# Fitting a minibinder to a lysine-rich surface

How does a small protein grip a surface crowded with lysines? Their charged tips attract carboxylates, but they are flexible and well solvated, so each salt bridge must compete with water. Their hydrocarbon stems, and the backbone and nonpolar groups around them, offer other handholds. Our example is a beta-lactamase-inhibitor-like PepSY-like domain-containing protein from Tenacibaculum, possibly just one domain of it.

Target sequence: MRIFVLLVFSVALSAFSQQKFEREYRIKIEEVPAEAKAFINKCKFDKKVKWYAEESQDGKTIEAKSCKNKYKYSVEFSSDGKIIDIEKTVKWKEIQKETKRNIKQTLSQKFKKFKIKKAQIQWKTDEDTYLKLMNRASKTTIKELFELIVKGKKESSYNLYEILFDTKGNIVKELKFAPQNTDNLEF

Starting binder: MTLEEFKEFVRESKNENWREILEKAKDMDEVVALYLEEDDDGDDGDDDDEDDLRLVELIIRYQRRQRQ

In silico complex, binder last:
């Protein structure tokens, strides 16, 4: 049991800072499932849609990237074309003041120094609600998550982190990026 | 991302710090190491320009590929 706790701690550190790997590459429209293309057509993006495949330990996903109303969007699909989520890139100042305060409080507890390098609003809902979010000017009320890229310094060096927050500043998911030949510096 | 993609980014950007990274780095691992050695002034990122965001995105794309 104590050996299991130490193994869980080592695995939990991998899980807390679990390193995510993905291979992302451009794909041709002919490789995209018809259901994904149909959904993207309904979004009415302002620019040509760029399509990517993402491969990881868990399988393959497909991603569409484009712009609408001056915002950059990323739409992720399963390999069979079912929508997984939509991410909208925003400036930090566009996020509600209370949410920003909560997130910064969590980041200040986690890092000695940090800089938010990128912020995205993540939506995970049903297809009809996605289309309302993409095609209506007024608010559609749904739960939003905030995916941040953070350049953070814990002790002596910076690392890049991908951290998913809720509005209360709770960490839903965290991933640490690290150089290939540098193991997780936490061990 | 390849070193050539980074060189193209630097060529389009007039940022002197990125040019210095290009001159010192032999590969993308060194680009990442030099980027992480650079101290950011601790702002919330609202004033980062498009080149900074693009650079971060290129570095992350590279780091994700290297973690197989």
């Amino acid at each position: 049991m104590r050996i299991f706790v130490l193994l869980v701690f080592s695995v939990a550190l991998s899980a807390f800072s679990q390193q995510k790997f993905e291979r992302e590459y451009r794909i041709k429209i002919e490789e995209v499932p018809a259901e994904a293309k149909a959904f993207i057509n309904k979004c009415k993006f302002d620019k040509k849609v760029k399509w990517y495949a993402e491969e990881s330990q868990d399988g393959k996903t497909i991603e569409a990237k484009s712009c609408k109303n001056k915002y950059k969007y990323s739409v992720e699909f399963s390999s069979d074309g079912k929508i997984i989520d939509i991410e909208k890139t925003v400036k930090w100042k566009e996020i509600q003041k209370e949410t920003k305060r909560n997130i910064k409080q969590t980041l200040s507890q986690k890092f000695k120094k940090f800089k938010i390098k990128k912020a995205q609003i993540q939506w995970k809902t049903d297809e009809d609600t996605y289309l309302k979010l993409m095609n209506r000017a007024s608010k559609t009320t749904i739960k939003e998550l905030f995916e941040l890229i953070v350049k953070g310094k814990k002790e002596s060096s910076y690392n890049l982190y991908e951290i998913l927050f809720d509005t209360k500043g709770n960490i839903v998911k965290e991933l640490k990026f690290a150089p290939q030949n540098t193991d997780n510096l936490e061990f | 991302m390849t070193l050539e993609e980074f060189k193209e980014f630097v060529r389009e950007s007039k940022n002197e710090n990125w040019r210095e990274i290009l001159e010192k780095a032999k590969d993308m691992d060194e680009v990442v190491a030099l980027y992480l050695e650079e101290d950011d002034d601790g702002d919330d990122g609202d004033d980062d320009d498009e080149d900074d965001l693009r650079l971060v995105e290129l570095i992350i794309r590279y780091q994700r590929r290297q973690r197989q």

Every structure and every change in binding here is computed, and none is measured.

The binder has 68 residues. It meets the target mainly through helix 3, helix 4 and the aspartate-rich loop between them. Each mutant is compared with the parent, meaning the best design so far. Swaps are always in the binder.

## 1. G to F at position 42

As a result of G to F at position 42, predicted affinity decreases. The loop glycine only grazes target F114, and the phenylalanine finds no lasting partner. Further along, binder D44 and D46 lose touch with target W92. Glycine permits backbone angles that other residues resist, so the swap may disturb the loop's path. The parent stays.

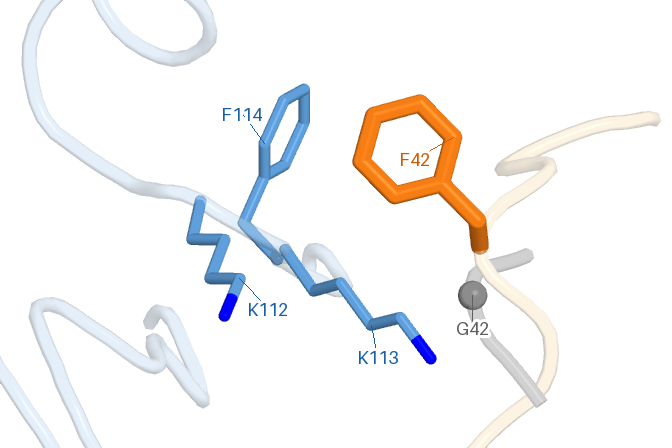
G to F at position 42 near target K112, K113 and F114, with the old side chain gray, the new one orange and target residues blue. Dashes in these pictures mark polar contacts in a single prediction; some don't hold up in repeat predictions, and the text doesn't count them.

## 2. Y to N at position 35, E to Q at position 50, R to I at position 65

The thing to know about these swaps is that they greatly weaken the predicted interaction. In the parent, binder Y35 lies against target K151 and L160 and hydrogen-bonds to K151 through its backbone. Binder E50 pairs with target K72, and binder R65 touches target R23. The mutant cannot be placed reliably, so we have no new contacts to read. Losing the aromatic ring is a plausible cause, but no swap is isolated. All three are dropped.

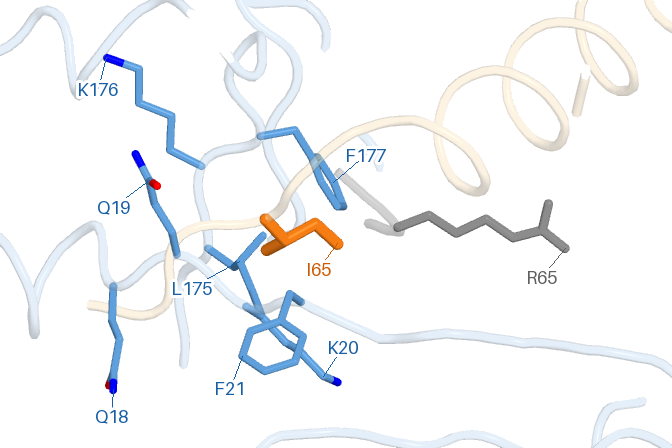
R to I at position 65, with the mutant laid onto the parent's pose, near target Q19, K20, F21 and F177.

## 3. D to Y at positions 40 and 48, Q to I at position 68

This trio is likely, relative to the parent, neutral for binding. The two loop aspartates give up salt bridges to target K115, K117 and K151. In exchange, binder Y40 rests against target K115, K151 and Y158 and hydrogen-bonds to K117 and K151. Binder Y48 contacts target K91 and I116 through K118, and hydrogen-bonds to the target backbone. Position 68 loses a faint contact with target F21.

Binder D39 gains a salt bridge to target K153, while binder D44 and D46 lose contacts around target W92. Gains and losses apparently cancel, and the parent stays.

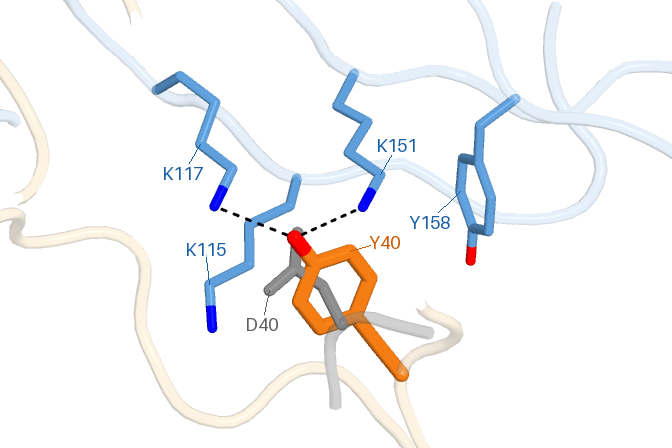
D to Y at position 40 among target K115, K117, K151 and Y158.

## 4. L to Y at position 36

Now consider L to Y at position 36. Predicted verdict: a large loss. This helix 3 leucine sits against target Y158 and N159. Tyrosine keeps both, reaches target L160 and P179, and hydrogen-bonds to the backbone of target F177, while binder R65 leaves target R23. The contacts do not explain so large a drop, though the site may prefer leucine's shape. Leucine stays.

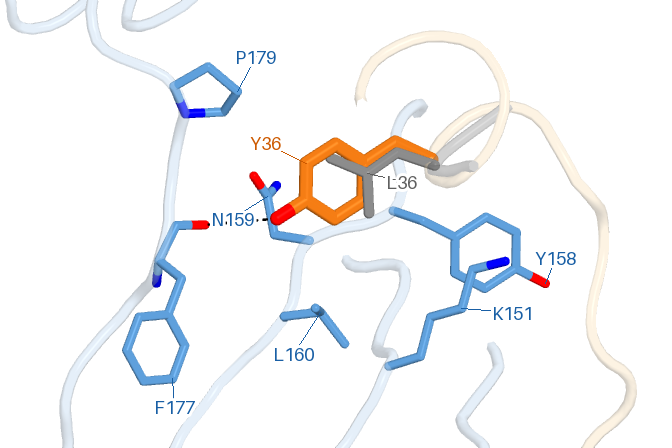
L to Y at position 36 beside target Y158, N159, L160, F177 and P179.

## 5. R to E at position 65

With R to E at position 65, predicted affinity increases. The helix 4 arginine lies against target R23, placing two positive charges together. Glutamate only skims target F21 and E22, so the benefit plausibly comes from relieving repulsion.

The loop also gains contacts. Binder D41 hydrogen-bonds through its backbone to target K115, and binder D43 forms a salt bridge with target K104 and a backbone-to-backbone hydrogen bond with target I116. This mutant becomes the parent.

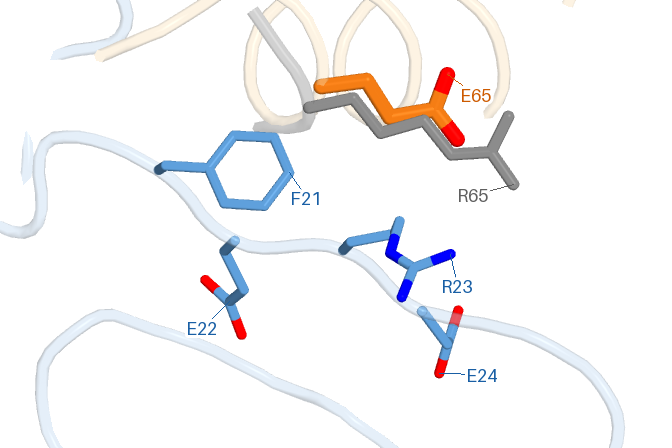
R to E at position 65 near target F21, E22, R23 and E24.

## 6. L to K at position 36

The thing to know about L to K at position 36 is that it sharply weakens the modelled interaction. Lysine keeps target Y158 but trades N159 for L160. Although helix 3 picks up contacts with target Q180, T182 and L185, binder Y35 no longer rests on target K151, and binder D43 loses both its new bonds. With tyrosine also failing, we can infer a preference for a compact, branched, nonpolar group. The swap is discarded.

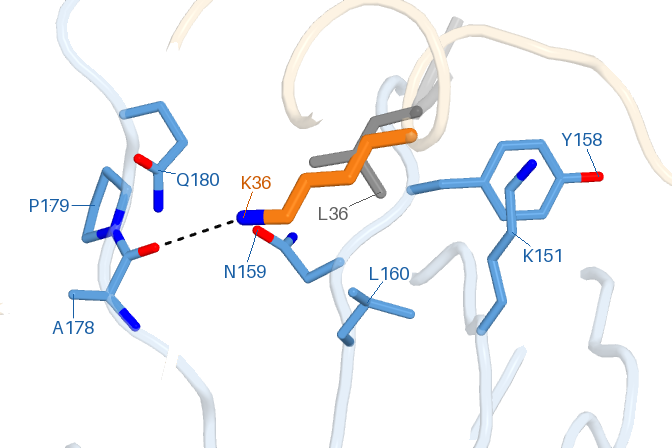
L to K at position 36 near target K151, Y158, N159 and L160.

## 7. E to R at position 38

E to R at position 38 is likely beneficial for binding. Both residues, at the start of the loop, hydrogen-bond to target K151 through the backbone. The one new contact is remote, a salt bridge from binder D52 to target K117. The local contacts do not explain the gain, though arginine may ease repulsion within the binder's very acidic loop. R38 is carried forward.

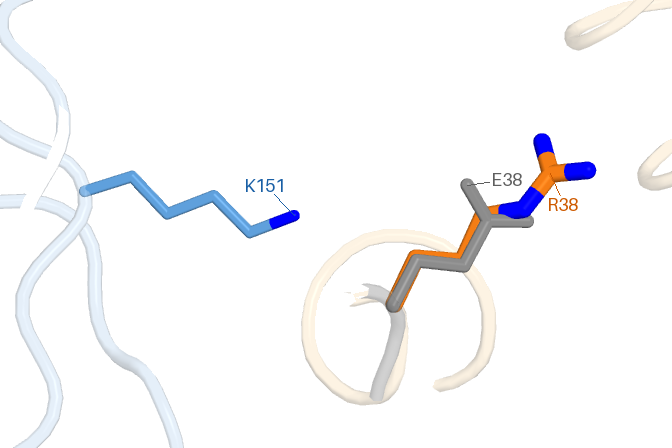
E to R at position 38 beside target K151.

## 8. D to N at position 29, L to A at position 36, D to V at position 44

Take these three together. Predicted verdict: a large loss. Position 29, in helix 3, moves from resting on target Q180 to bonding with its backbone and touching target P179. Alanine at 36 retains only target Y158, while valine at 44 preserves the contact with target W92. The binder shifts on the target, losing contacts from its Y35 to target K151 and its D46 to target K93. Trimming the leucine is a natural suspect, but it is not tested alone. The parent stays.

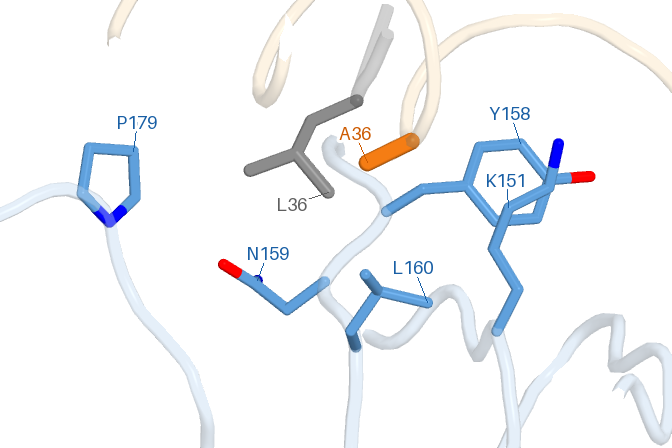
L to A at position 36 near target K151, Y158, N159 and L160.

## 9. D to E at position 46

As a result of D to E at position 46, computed affinity falls. The loop aspartate nestles against target K91, W92 and K93 and hydrogen-bonds to the backbone of the latter two. Glutamate leaves this site and just brushes target K115. Binder D43 and G45 lose their backbone bonds to target I116, and D43 its salt bridge to target K104. The charge is unchanged, so one extra methylene probably spoils the geometry. Aspartate is retained.

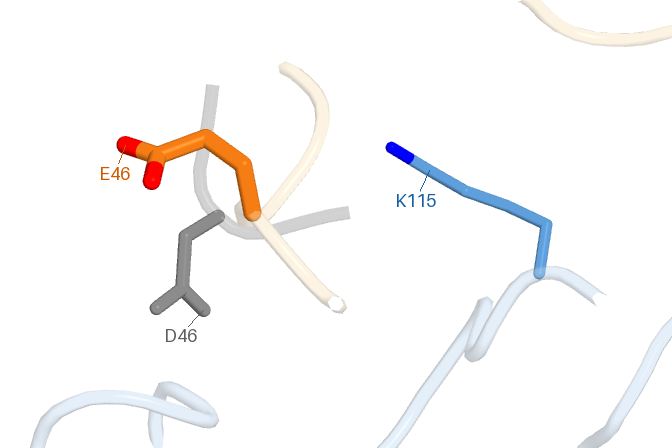
D to E at position 46 near target K115, with the parent laid onto the mutant's pose.

## 10. A to K at position 33

The thing to know about A to K at position 33 is that it leaves the predicted interaction about where it was. Neither side chain at this helix 3 position holds onto the target, so the lysine presumably stays in solvent. The parent stays.

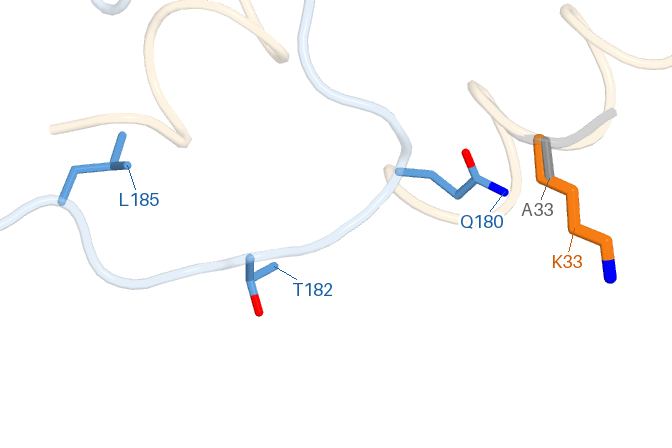
A to K at position 33 near target Q180, T182 and L185.

## 11. E to G at position 50

E to G at position 50 is likely neutral for binding. The helix 4 glutamate forms a salt bridge with target K72, and glycine puts nothing in its place. That pair evidently contributes little, perhaps because water solvates both partners well. With no gain, the swap is not kept.

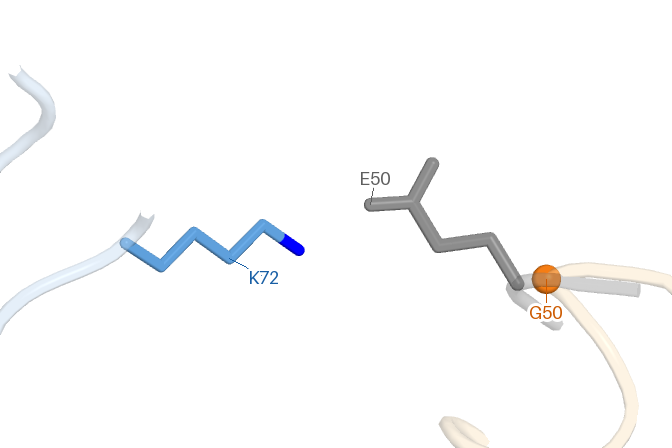
E to G at position 50 near target K72.

## 12. L to S at position 34

Next is L to S at position 34. Predicted verdict: neutral. Neither residue at this helix 3 position engages the target consistently, so there is little to lose in this pose. Leucine remains.

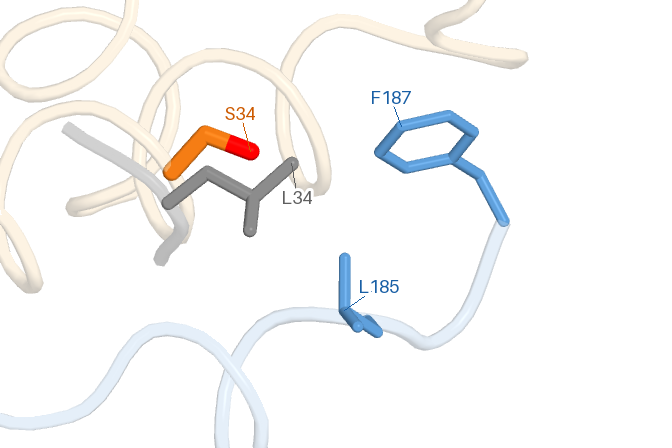
L to S at position 34 near target L185 and F187.

## 13. D to G at position 44

With D to G at position 44, predicted affinity decreases. The loop aspartate leans on target W92, whereas glycine makes only glancing contact with target W92, K115 and I116. Its neighbours, binder D43 and G45, lose their backbone bonds to I116. Binder Y35 also leaves target L160, though binder D52 gains contact with target K117. A side chain here may help hold the loop in register. The parent stays.

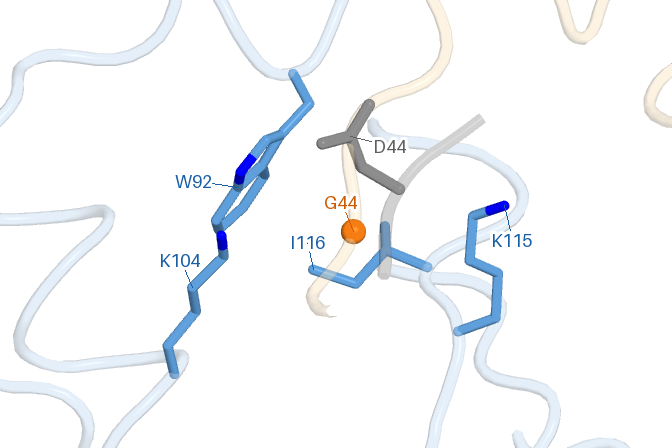
D to G at position 44 among target W92, K104, K115 and I116.

## 14. K to W at position 24, D to Q at position 40, V to I at position 56

The thing to know about this combination is that it greatly weakens the predicted interaction. Position 24, in helix 2, stays clear of the target. Glutamine at 40 replaces salt bridges to target K117 and K151 with a hydrogen bond to K151. Isoleucine at 56 firms up helix 4's contact with target K117 and L160, and L160 now meets binder L36 instead of Y35.

Position 40 loses its charge without gaining the broad contact that tyrosine supplied in mutant 3. That may be the cost, but the other swaps could contribute. None is kept.

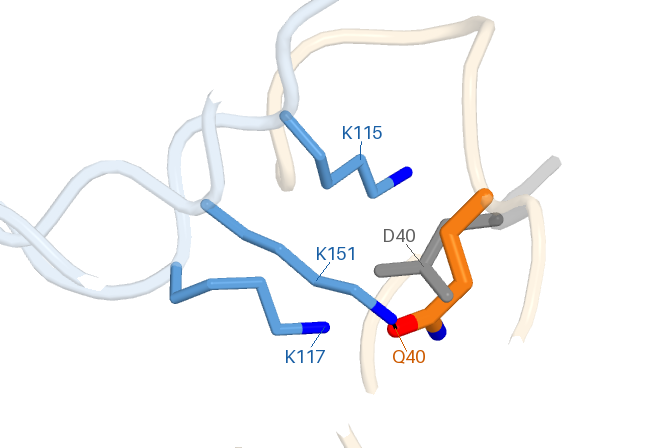
D to Q at position 40 among target K115, K117 and K151.

## 15. D to N at position 27, D to E at position 41, R to V at position 67

These swaps together are likely beneficial for binding. Position 27, in the loop before helix 3, goes from having no partner to hydrogen-bonding with the backbone of target N184. Nearby, binder D29 gains hydrogen bonds to target N181 and N184. Position 41 keeps its backbone bond to target K115. In the tail, arginine at 67 hardly reaches target F21, whereas valine settles against target Q19, K20 and F21.

Both flanks of the interface appear better secured, although we cannot divide the credit. All three swaps enter the parent.

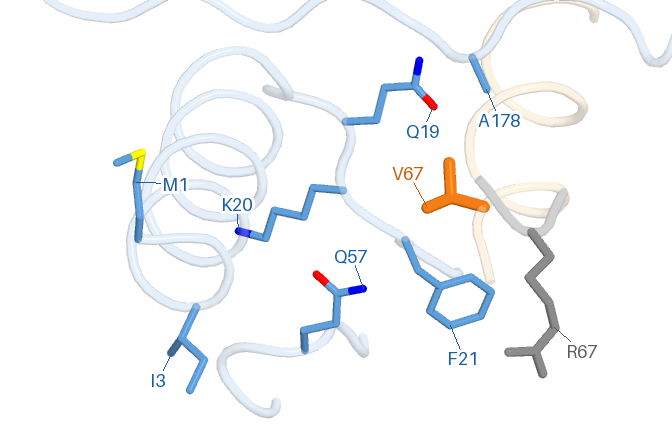
R to V at position 67 beside target Q19, K20 and F21.

## 16. D to S at position 47

Consider D to S at position 47. Predicted verdict: a loss. The loop aspartate has no regular partner, and serine only grazes target K91. Binder G42 and D44 gain contacts with target K115 and K104 respectively, but binder N27 and D29 lose their hydrogen bonds to target N181 and N184. The effect seems indirect, perhaps through loop shape or overall charge. The parent stays.

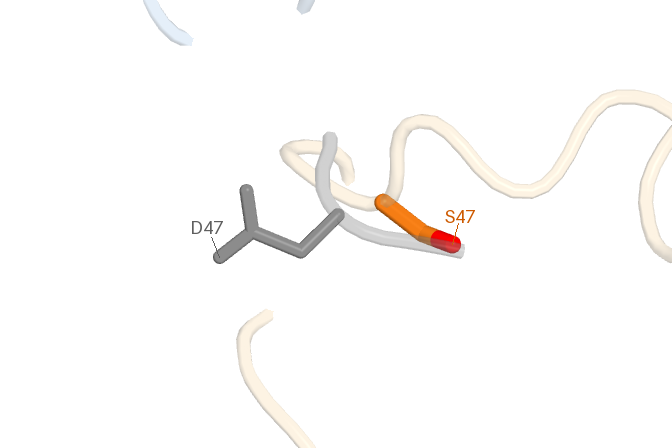
D to S at position 47, with no target residue close enough to be drawn.

## 17. D to N at position 29, D to E at position 46, V to Q at position 67

As a result of these swaps, predicted affinity drops steeply. Asparagine at 29 gives up the hydrogen bonds to target N181 and N184. Glutamate at 46 keeps only a trace of contact with target K93. Glutamine at 67 brushes several residues but loses valine's close fit against target Q19, K20 and F21. Binder N27 and E30 also lose contacts, and small gains at binder D44 and V56 do not compensate. Three separate attachments loosen at once, and the mutant is discarded.

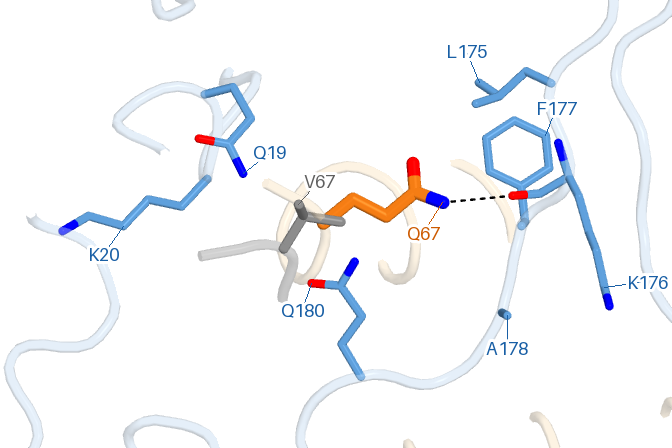
V to Q at position 67 near target Q19, K20, K176, F177 and A178.

## 18. D to E at position 46

The thing to know about D to E at position 46, now in the updated parent, is that it weakens the predicted interaction. Aspartate's network with target K91, W92 and K93 shrinks to a slight touch on K93. Binder V56 gains contact with target K117, but binder D43 loses target K104 and I116, and binder D44 loses target W92.

This repeats mutant 9 and supports a need for the shorter side chain. The drop is smaller than in mutant 17, suggesting that at least one of the other swaps there also hurts. The parent stays.

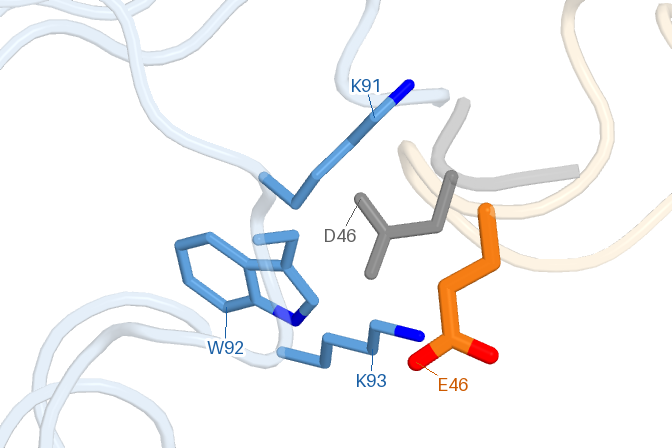
D to E at position 46 beside target K91, W92 and K93.

## What this target wants from a binder

The best design is mutant 15, which carries N27, R38, E41, E65 and V67. It is predicted to bind far better than the start, with a confidently modelled interface.

Final binder: MTLEEFKEFVRESKNENWREILEKAKNMDEVVALYLERDDEGDDGDDDDEDDLRLVELIIRYQREQVQ

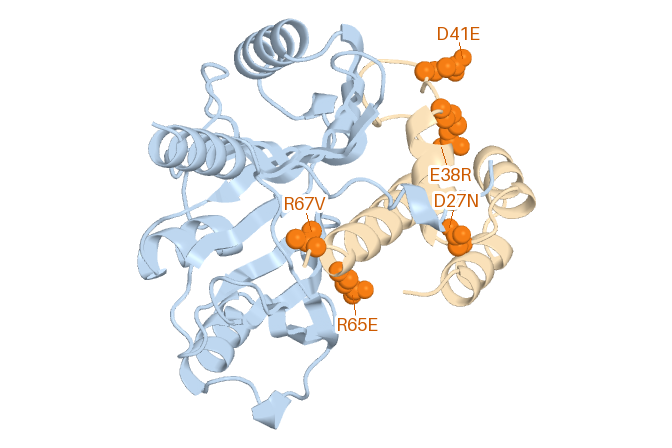
The final complex, with the target pale blue, the binder pale orange and side chains that differ from the start as orange spheres.

On helix 3, the predictions favor leucine at 36 against target Y158 and N159, where tyrosine and lysine both fare badly. Binder Y35 adjoins it, resting on target K151 and L160, though its own contribution is never isolated.

In the loop, they favor a short carboxylate at 46 facing the backbone of target W92 and K93, glycine at 42, and aspartate at 44 and 47. The loop's backbone pairs with target I116, while binder D40, D43 and D48 meet target lysines. Charge is not the whole story, since arginine is preferred to glutamate at 38, and a mutant with tyrosines at 40 and 48 holds level.

On helix 4, binder I60 covers target I149, L160 and F177, and binder R64 pairs with target E22 and E162. Glutamate is favored over arginine at 65, while the salt bridge from position 50 appears dispensable. On the flanks, the favored combination has N27 and D29 hydrogen-bonding around target N181 and N184, and a small nonpolar V67 near target F21. Positions 33 and 34 tolerate swaps in an earlier parent but both touch target F187 in the final model, so that freedom may not carry over.

The predictions advise against reshaping the side chain at 36, lengthening the one at 46, adding bulk at 42, removing the side chain at 44, or placing a positive charge beside target R23.